# Designing a minibinder for a DUF302 protein

The target is a DUF302 domain-containing protein from Enterobacteriaceae. Its binding site combines a β-sheet with neighboring helices and loops.

Target sequence: MTNLSDTNCLEIQGASLAIESNNLVFFGEFDHAKEAKNAGLTMLPTTVIIFGNPKGGTPLMQAYPDMALDLPFRVLIREESDGRVVVGYHPVEILQTYGPDTAAIQPLKNLEKLVQKAIQ

The 70-residue binder comprises a short strand and two helices.

Starting sequence: SNEIFYIELSTNLEELIKQEEKMEEALEEMEEELESFNGDDDEGKNLFLLAIEQVAGIIAALRYVIKKKQ

All structures and binding outcomes here come from computation; none is measured. Each step mutates the best design so far, and only improvements are carried forward. Mutated residues always belong to the binder, and the partners they contact belong to the target.

## 1. Leu50Asn

Leu50, in the binder's second helix, rests against target Leu60, Leu71 and Phe73. If Leu50Asn is introduced, the predicted result is impaired binding. Asparagine keeps Phe73 and hydrogen-bonds to the Gly56 backbone, but loses both leucines. An amide probably suits this hydrophobic patch poorly.

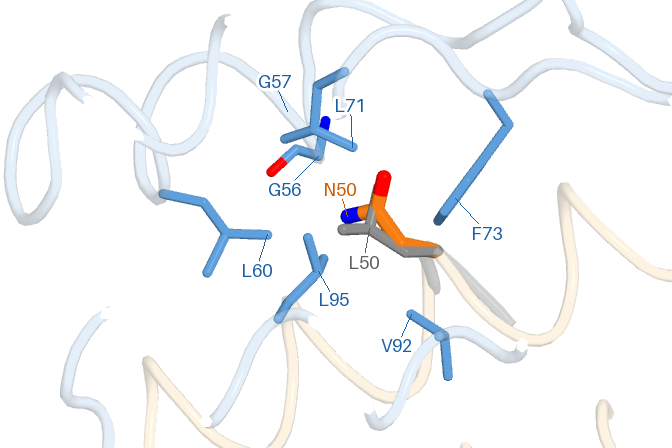
Leu50Asn, with the old side chain gray, the new one orange and target residues, including Gly56, Leu60, Leu71 and Phe73, blue. Each close-up shows one of several predicted models, with close polar atoms joined by dashes; the description keeps to bonds found in a majority of the models.

## 2. Phe48Tyr

Phe48, in the same helix, touches target Leu108 and Leu111. The computed verdict on Phe48Tyr is essentially unchanged binding. Tyrosine trades Leu111 for Pro107, apparently an even exchange.

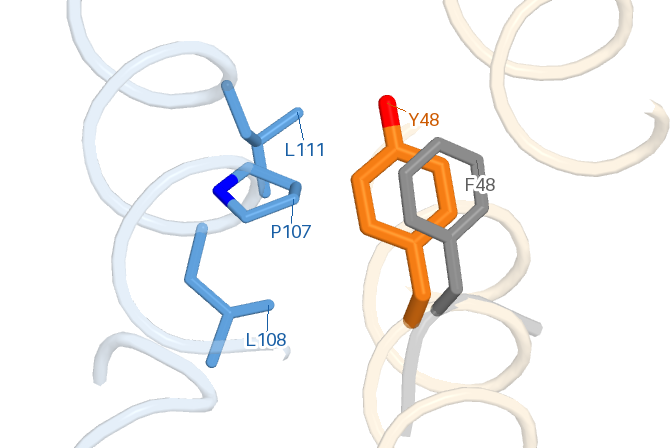
Phe48Tyr beside target Pro107, Leu108 and Leu111.

## 3. Phe48Met

The ring against target Leu108 and Leu111 now becomes a flexible chain. The binder with Phe48Met is predicted to bind more avidly than the best design so far, and the mutation is kept. Methionine contacts Pro107 and Leu111, while binder Met30 gains Leu114 and Val115. Flexibility at position 48 may help both binder helices settle against the target.

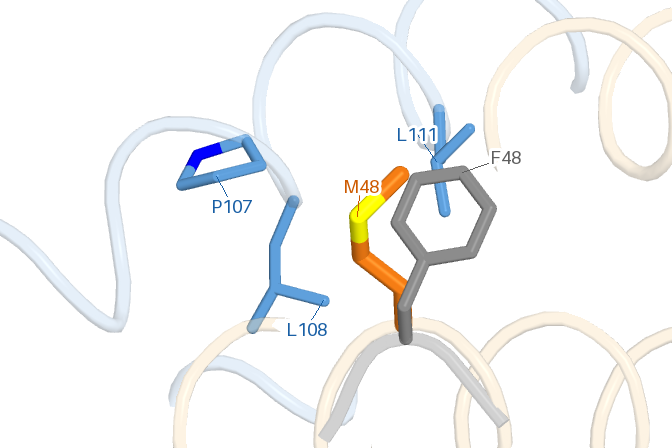
Phe48Met beside target Pro107, Leu108 and Leu111.

## 4. Asn46Asp

Asn46, in the second helix, lies against target Leu60. As far as predicted binding goes, Asn46Asp is neutral. Aspartate keeps that contact, which seems indifferent to the added charge.

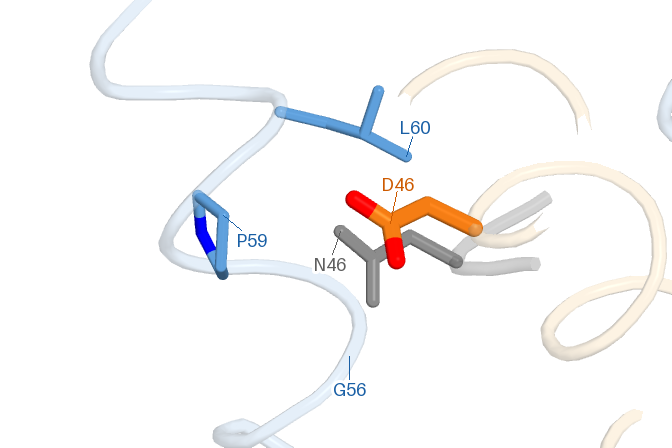
Asn46Asp near target Gly56, Pro59 and Leu60.

## 5. Ser1Leu

The binder's terminal Ser1 only grazes target Ile94 and Thr97. In modelled binding, the Ser1Leu variant is about unchanged. Leucine merely brushes Ile94, so it probably buries little surface.

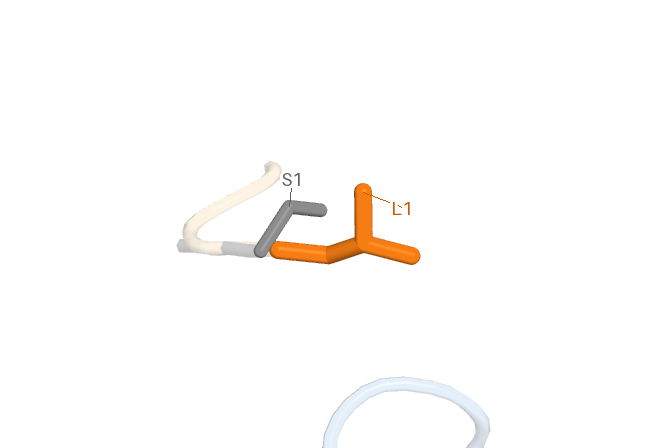
Ser1Leu, with no target residue close enough to be drawn.

## 6. Ile4Pro

Ile4, just before the binder's strand, touches target His90. If the binder takes on Ile4Pro, its engagement with the target is expected to be enhanced, so proline is carried forward. It still touches His90, while binder Glu53 and Gln54 gain hydrogen bonds to target Asn53 and the Val92 backbone, respectively. Proline's rigidity may steady the entry to the strand.

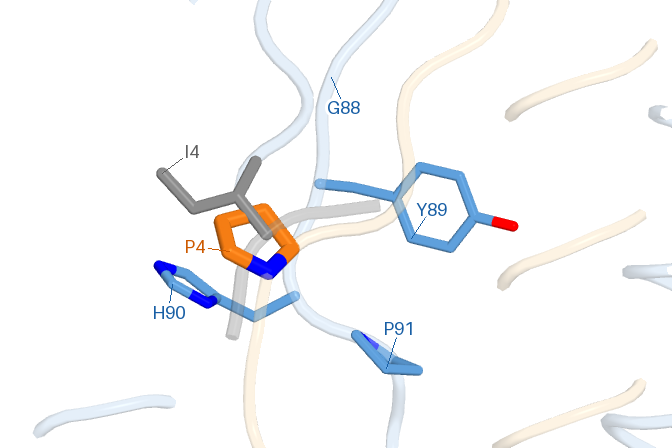
Ile4Pro near target Tyr89, His90 and Pro91.

## 7. Pro4Met/Lys22Ile/Val65Gln

Pro4 contacts target His90, first-helix Lys22 skims Ala118 and Gln120, and second-helix Val65 meets Val85. If Pro4Met/Lys22Ile/Val65Gln is introduced, the prediction is impaired binding. Met4 adds Gly88 and Tyr89, and Ile22 settles on Ala118, but Gln65 has no lasting partner. Losing either proline's rigidity or valine's hydrophobic contact could be responsible.

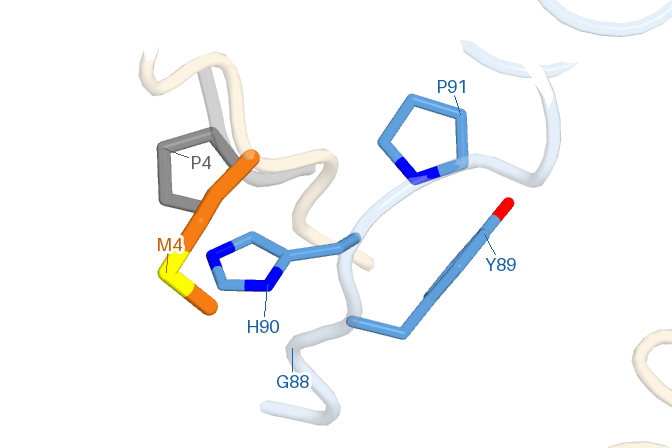
Pro4Met near target Gly88, Tyr89, His90 and Pro91.

## 8. Phe5Arg/Tyr6Arg/Glu33Met

In the binder's strand, Phe5 pairs its backbone with target Tyr89 and also touches Pro91, Glu112, Val115 and Gln116. Tyr6 covers Val86 and Gly88, and first-helix Glu33 meets Leu111. The computed verdict on Phe5Arg/Tyr6Arg/Glu33Met is reduced binding. Arg5 forms a salt bridge with Glu112, and Met33 keeps Leu111. Arg6 loses Gly88 and approaches target Arg78, so repulsion is a plausible cause, though this step cannot isolate it.

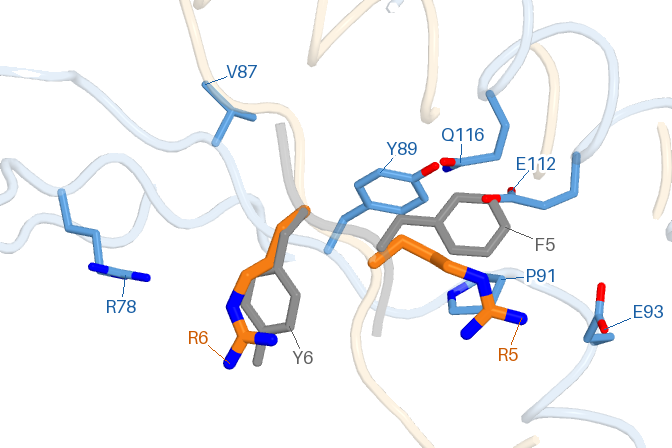
Phe5Arg/Tyr6Arg near target Arg78, Tyr89 and Glu112.

## 9. Tyr6Arg/Asp41Thr/Leu47Ala

Tyr6 covers target Val86 and Gly88, loop residue Asp41 grazes Ala103 and Ala104, and second-helix Leu47 contacts Leu60 and Ala104. The binder with Tyr6Arg/Asp41Thr/Leu47Ala is predicted to bind far less avidly than the best design so far. Arg6 gains a salt bridge to Glu80 but again sits near Arg78, Thr41 holds no stable contact, and Ala47 shifts to Pro107 and Leu108. Lost hydrophobic bulk and charge repulsion may both contribute.

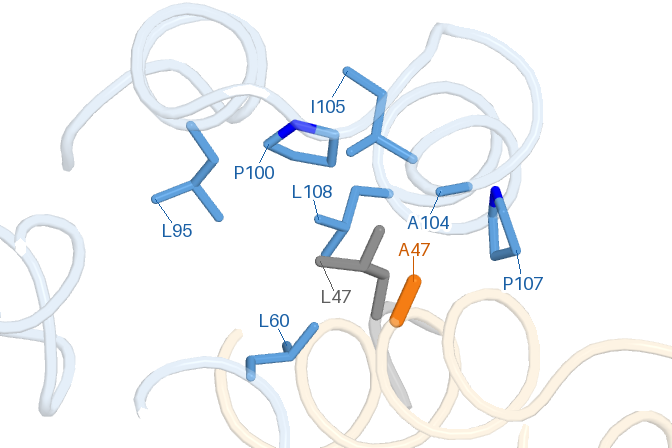
Leu47Ala among target Leu60, Leu95, Ala104, Pro107 and Leu108.

## 10. Phe5Arg

Phe5, which spans target Tyr89, Pro91, Glu112, Val115 and Gln116, now changes alone. For predicted binding, Phe5Arg is neutral. Arginine preserves the backbone pairing, and its salt bridge to Glu112 seems to offset the loss of Val115 and Gln116. This suggests that the other mutations account for the decline in step 8.

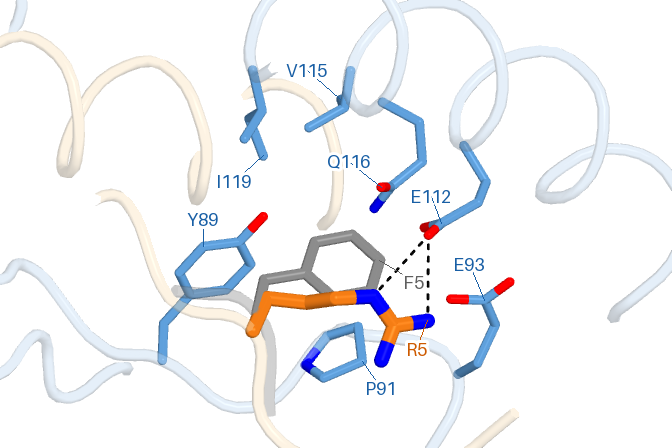
Phe5Arg near target Tyr89, Glu112, Val115 and Gln116.

## 11. Phe5Arg/Asn46Asp/Glu53Ile

Phe5 lies along target Tyr89 and Asn46 against Leu60, while second-helix Glu53 hydrogen-bonds to target Asn53. In modelled binding, the Phe5Arg/Asn46Asp/Glu53Ile variant is improved, and all three mutations are kept. Arg5 bridges to Glu112, Asp46 touches Pro59 and Leu60, and Ile53 nestles among Asn23, Leu24, Phe51, Gly52 and Asn53. The first two mutations are neutral singly, which hints that broader packing at position 53 outweighs a hydrogen bond, but the gain can be assigned only to the combination.

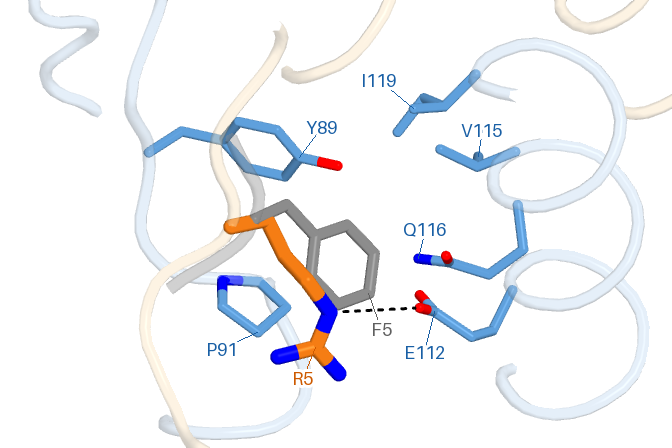
Phe5Arg beside target Tyr89, Pro91 and Glu112.

## 12. Glu29Asp/Asp46Gln/Leu47Gln

First-helix Glu29 touches target Leu114, Asp46 meets Pro59 and Leu60, and Leu47 sits among Leu60, Leu95, Ala104 and Leu108. If the binder takes on Glu29Asp/Asp46Gln/Leu47Gln, its engagement is expected to be severely impaired. The shorter Asp29 loses contact, Gln46 retains only Leu60, and Gln47 meets just Thr102 and Leu108. A polar group likely fits that hydrophobic hollow badly, although, as in step 9, Leu47 does not change alone.

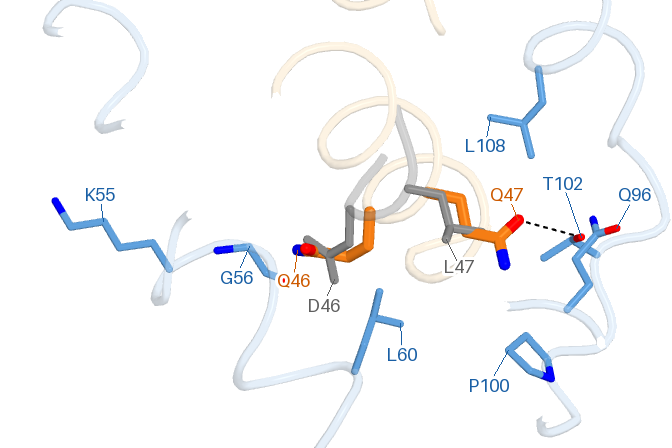
Asp46Gln/Leu47Gln near target Leu60, Thr102 and Leu108.

## 13. Arg5Lys/Ile7Val/Leu9Phe

Arg5, Ile7 and Leu9 form backbone hydrogen bonds with target Tyr89, Val87 and Val85, respectively. Ile7 also presses against Tyr89 and Ile119, and Leu9 against Val85 and Val87. If Arg5Lys/Ile7Val/Leu9Phe is introduced, the prediction is a large loss of binding. The backbone bonds and the Glu112 salt bridge survive, but Val7 loses its packing with Tyr89, and Phe9 with Val85. Strand pairing apparently needs well-fitted side chains too.

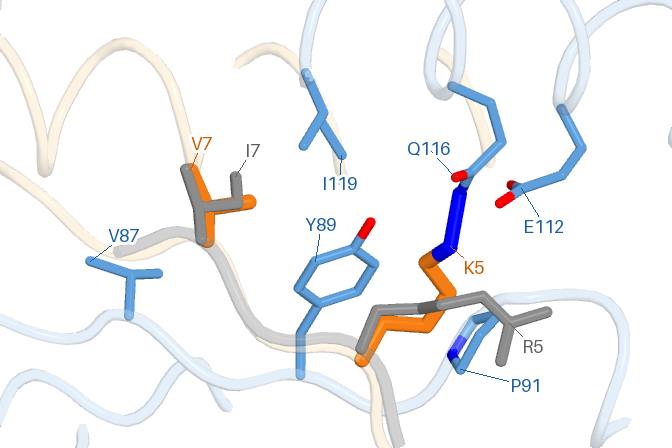
Arg5Lys/Ile7Val near target Val87, Tyr89, Glu112 and Ile119.

## 14. Tyr6Phe/Met30Trp/Asp41Lys

Tyr6 covers target Val86 and Gly88, first-helix Met30 spans Leu111, Leu114 and Val115, and Asp41 now hydrogen-bonds to the Ala104 backbone. The computed verdict on Tyr6Phe/Met30Trp/Asp41Lys is reduced binding. Phe6 keeps both contacts, but Trp30 reaches only Pro107 and Leu111, and Lys41 loses the hydrogen bond. Either the bulky ring or the charge reversal could explain the decline.

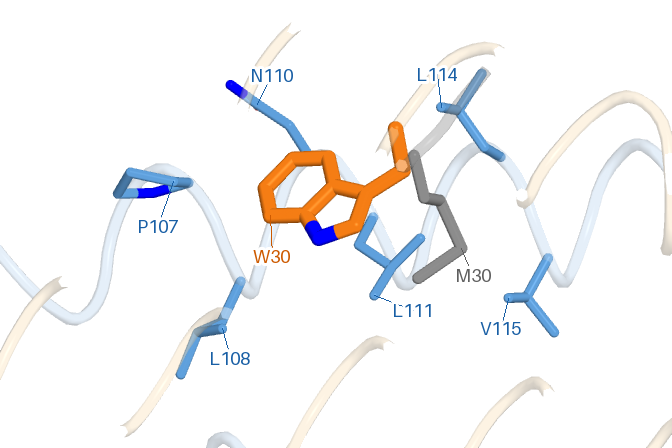
Met30Trp near target Pro107, Leu111, Leu114 and Val115.

## 15. Gln54Leu

Second-helix Gln54 touches target Phe73 and Tyr89 and hydrogen-bonds to the His90 backbone. The binder with Gln54Leu is predicted to bind about as avidly as the best design so far. Leucine keeps both aromatic partners and adds Val92, perhaps compensating for the lost bond.

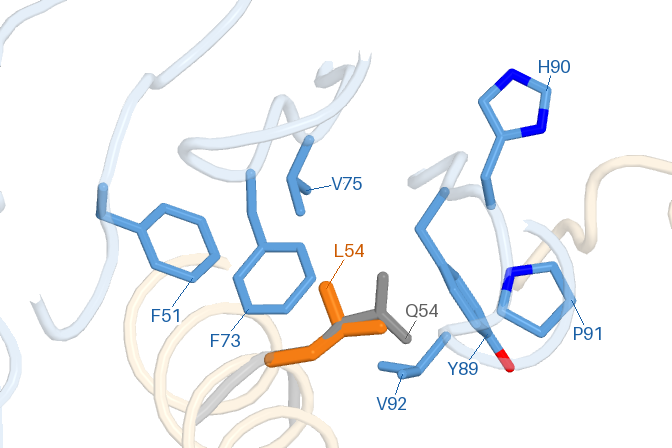
Gln54Leu among target Phe73, Tyr89, His90 and Val92.

## 16. Asp46Asn

Asp46, against target Pro59 and Leu60, reverts to the starting residue. As far as predicted binding goes, Asp46Asn is neutral, so aspartate stays. Asparagine touches Gly56 and Leu60, again suggesting that charge matters little here.

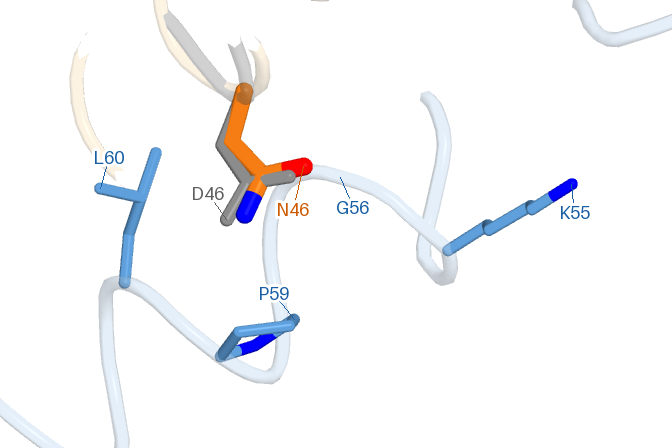
Asp46Asn near target Gly56, Pro59 and Leu60.

## 17. Ile58Ser

Second-helix Ile58 leans on target Tyr89. In modelled binding, the Ile58Ser variant is impaired. The small, polar serine scarcely reaches Val75 or Tyr89, probably leaving a gap over the sheet.

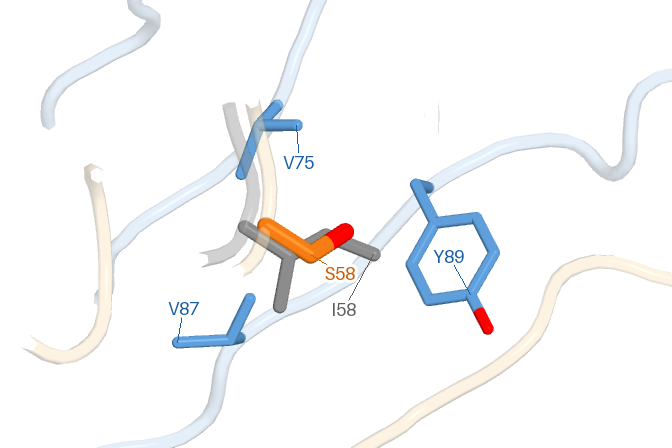
Ile58Ser near target Val75, Val87 and Tyr89.

## The resulting design

The best design overall carries Ile4Pro/Phe5Arg/Asn46Asp/Phe48Met/Glu53Ile. It is predicted to bind far better than the starting design, through a confidently modelled interface.

Final sequence: SNEPRYIELSTNLEELIKQEEKMEEALEEMEEELESFNGDDDEGKDLMLLAIIQVAGIIAALRYVIKKKQ

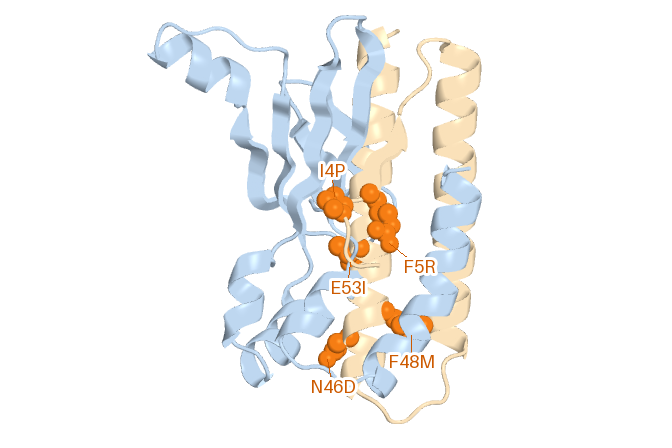
The final complex, with the target pale blue, the binder pale orange and side chains that differ from the start as orange spheres.

## What the target wants

The predictions favor a binder strand paired with target Val85, Val87 and Tyr89, preceded by proline at position 4 and fitted with Ile7 and Leu9. Binder position 5 accepts either phenylalanine's packing or arginine's salt bridge.

In the binder's helices, they favor Leu47 and Leu50 around target Leu60, Met30 and Met48 against target Leu111, and Ile58 over target Tyr89. Ile53 belongs to a favorable combination. Position 46 tolerates asparagine or aspartate, and position 54 glutamine or leucine.

The clearest changes to avoid are small polar residues at binder positions 50 and 58. Evidence from combined mutations also argues against shrinking Leu47 or making it polar, resizing Ile7 and Leu9, placing arginine at position 6 near target Arg78, and pairing tryptophan at 30 with lysine at 41.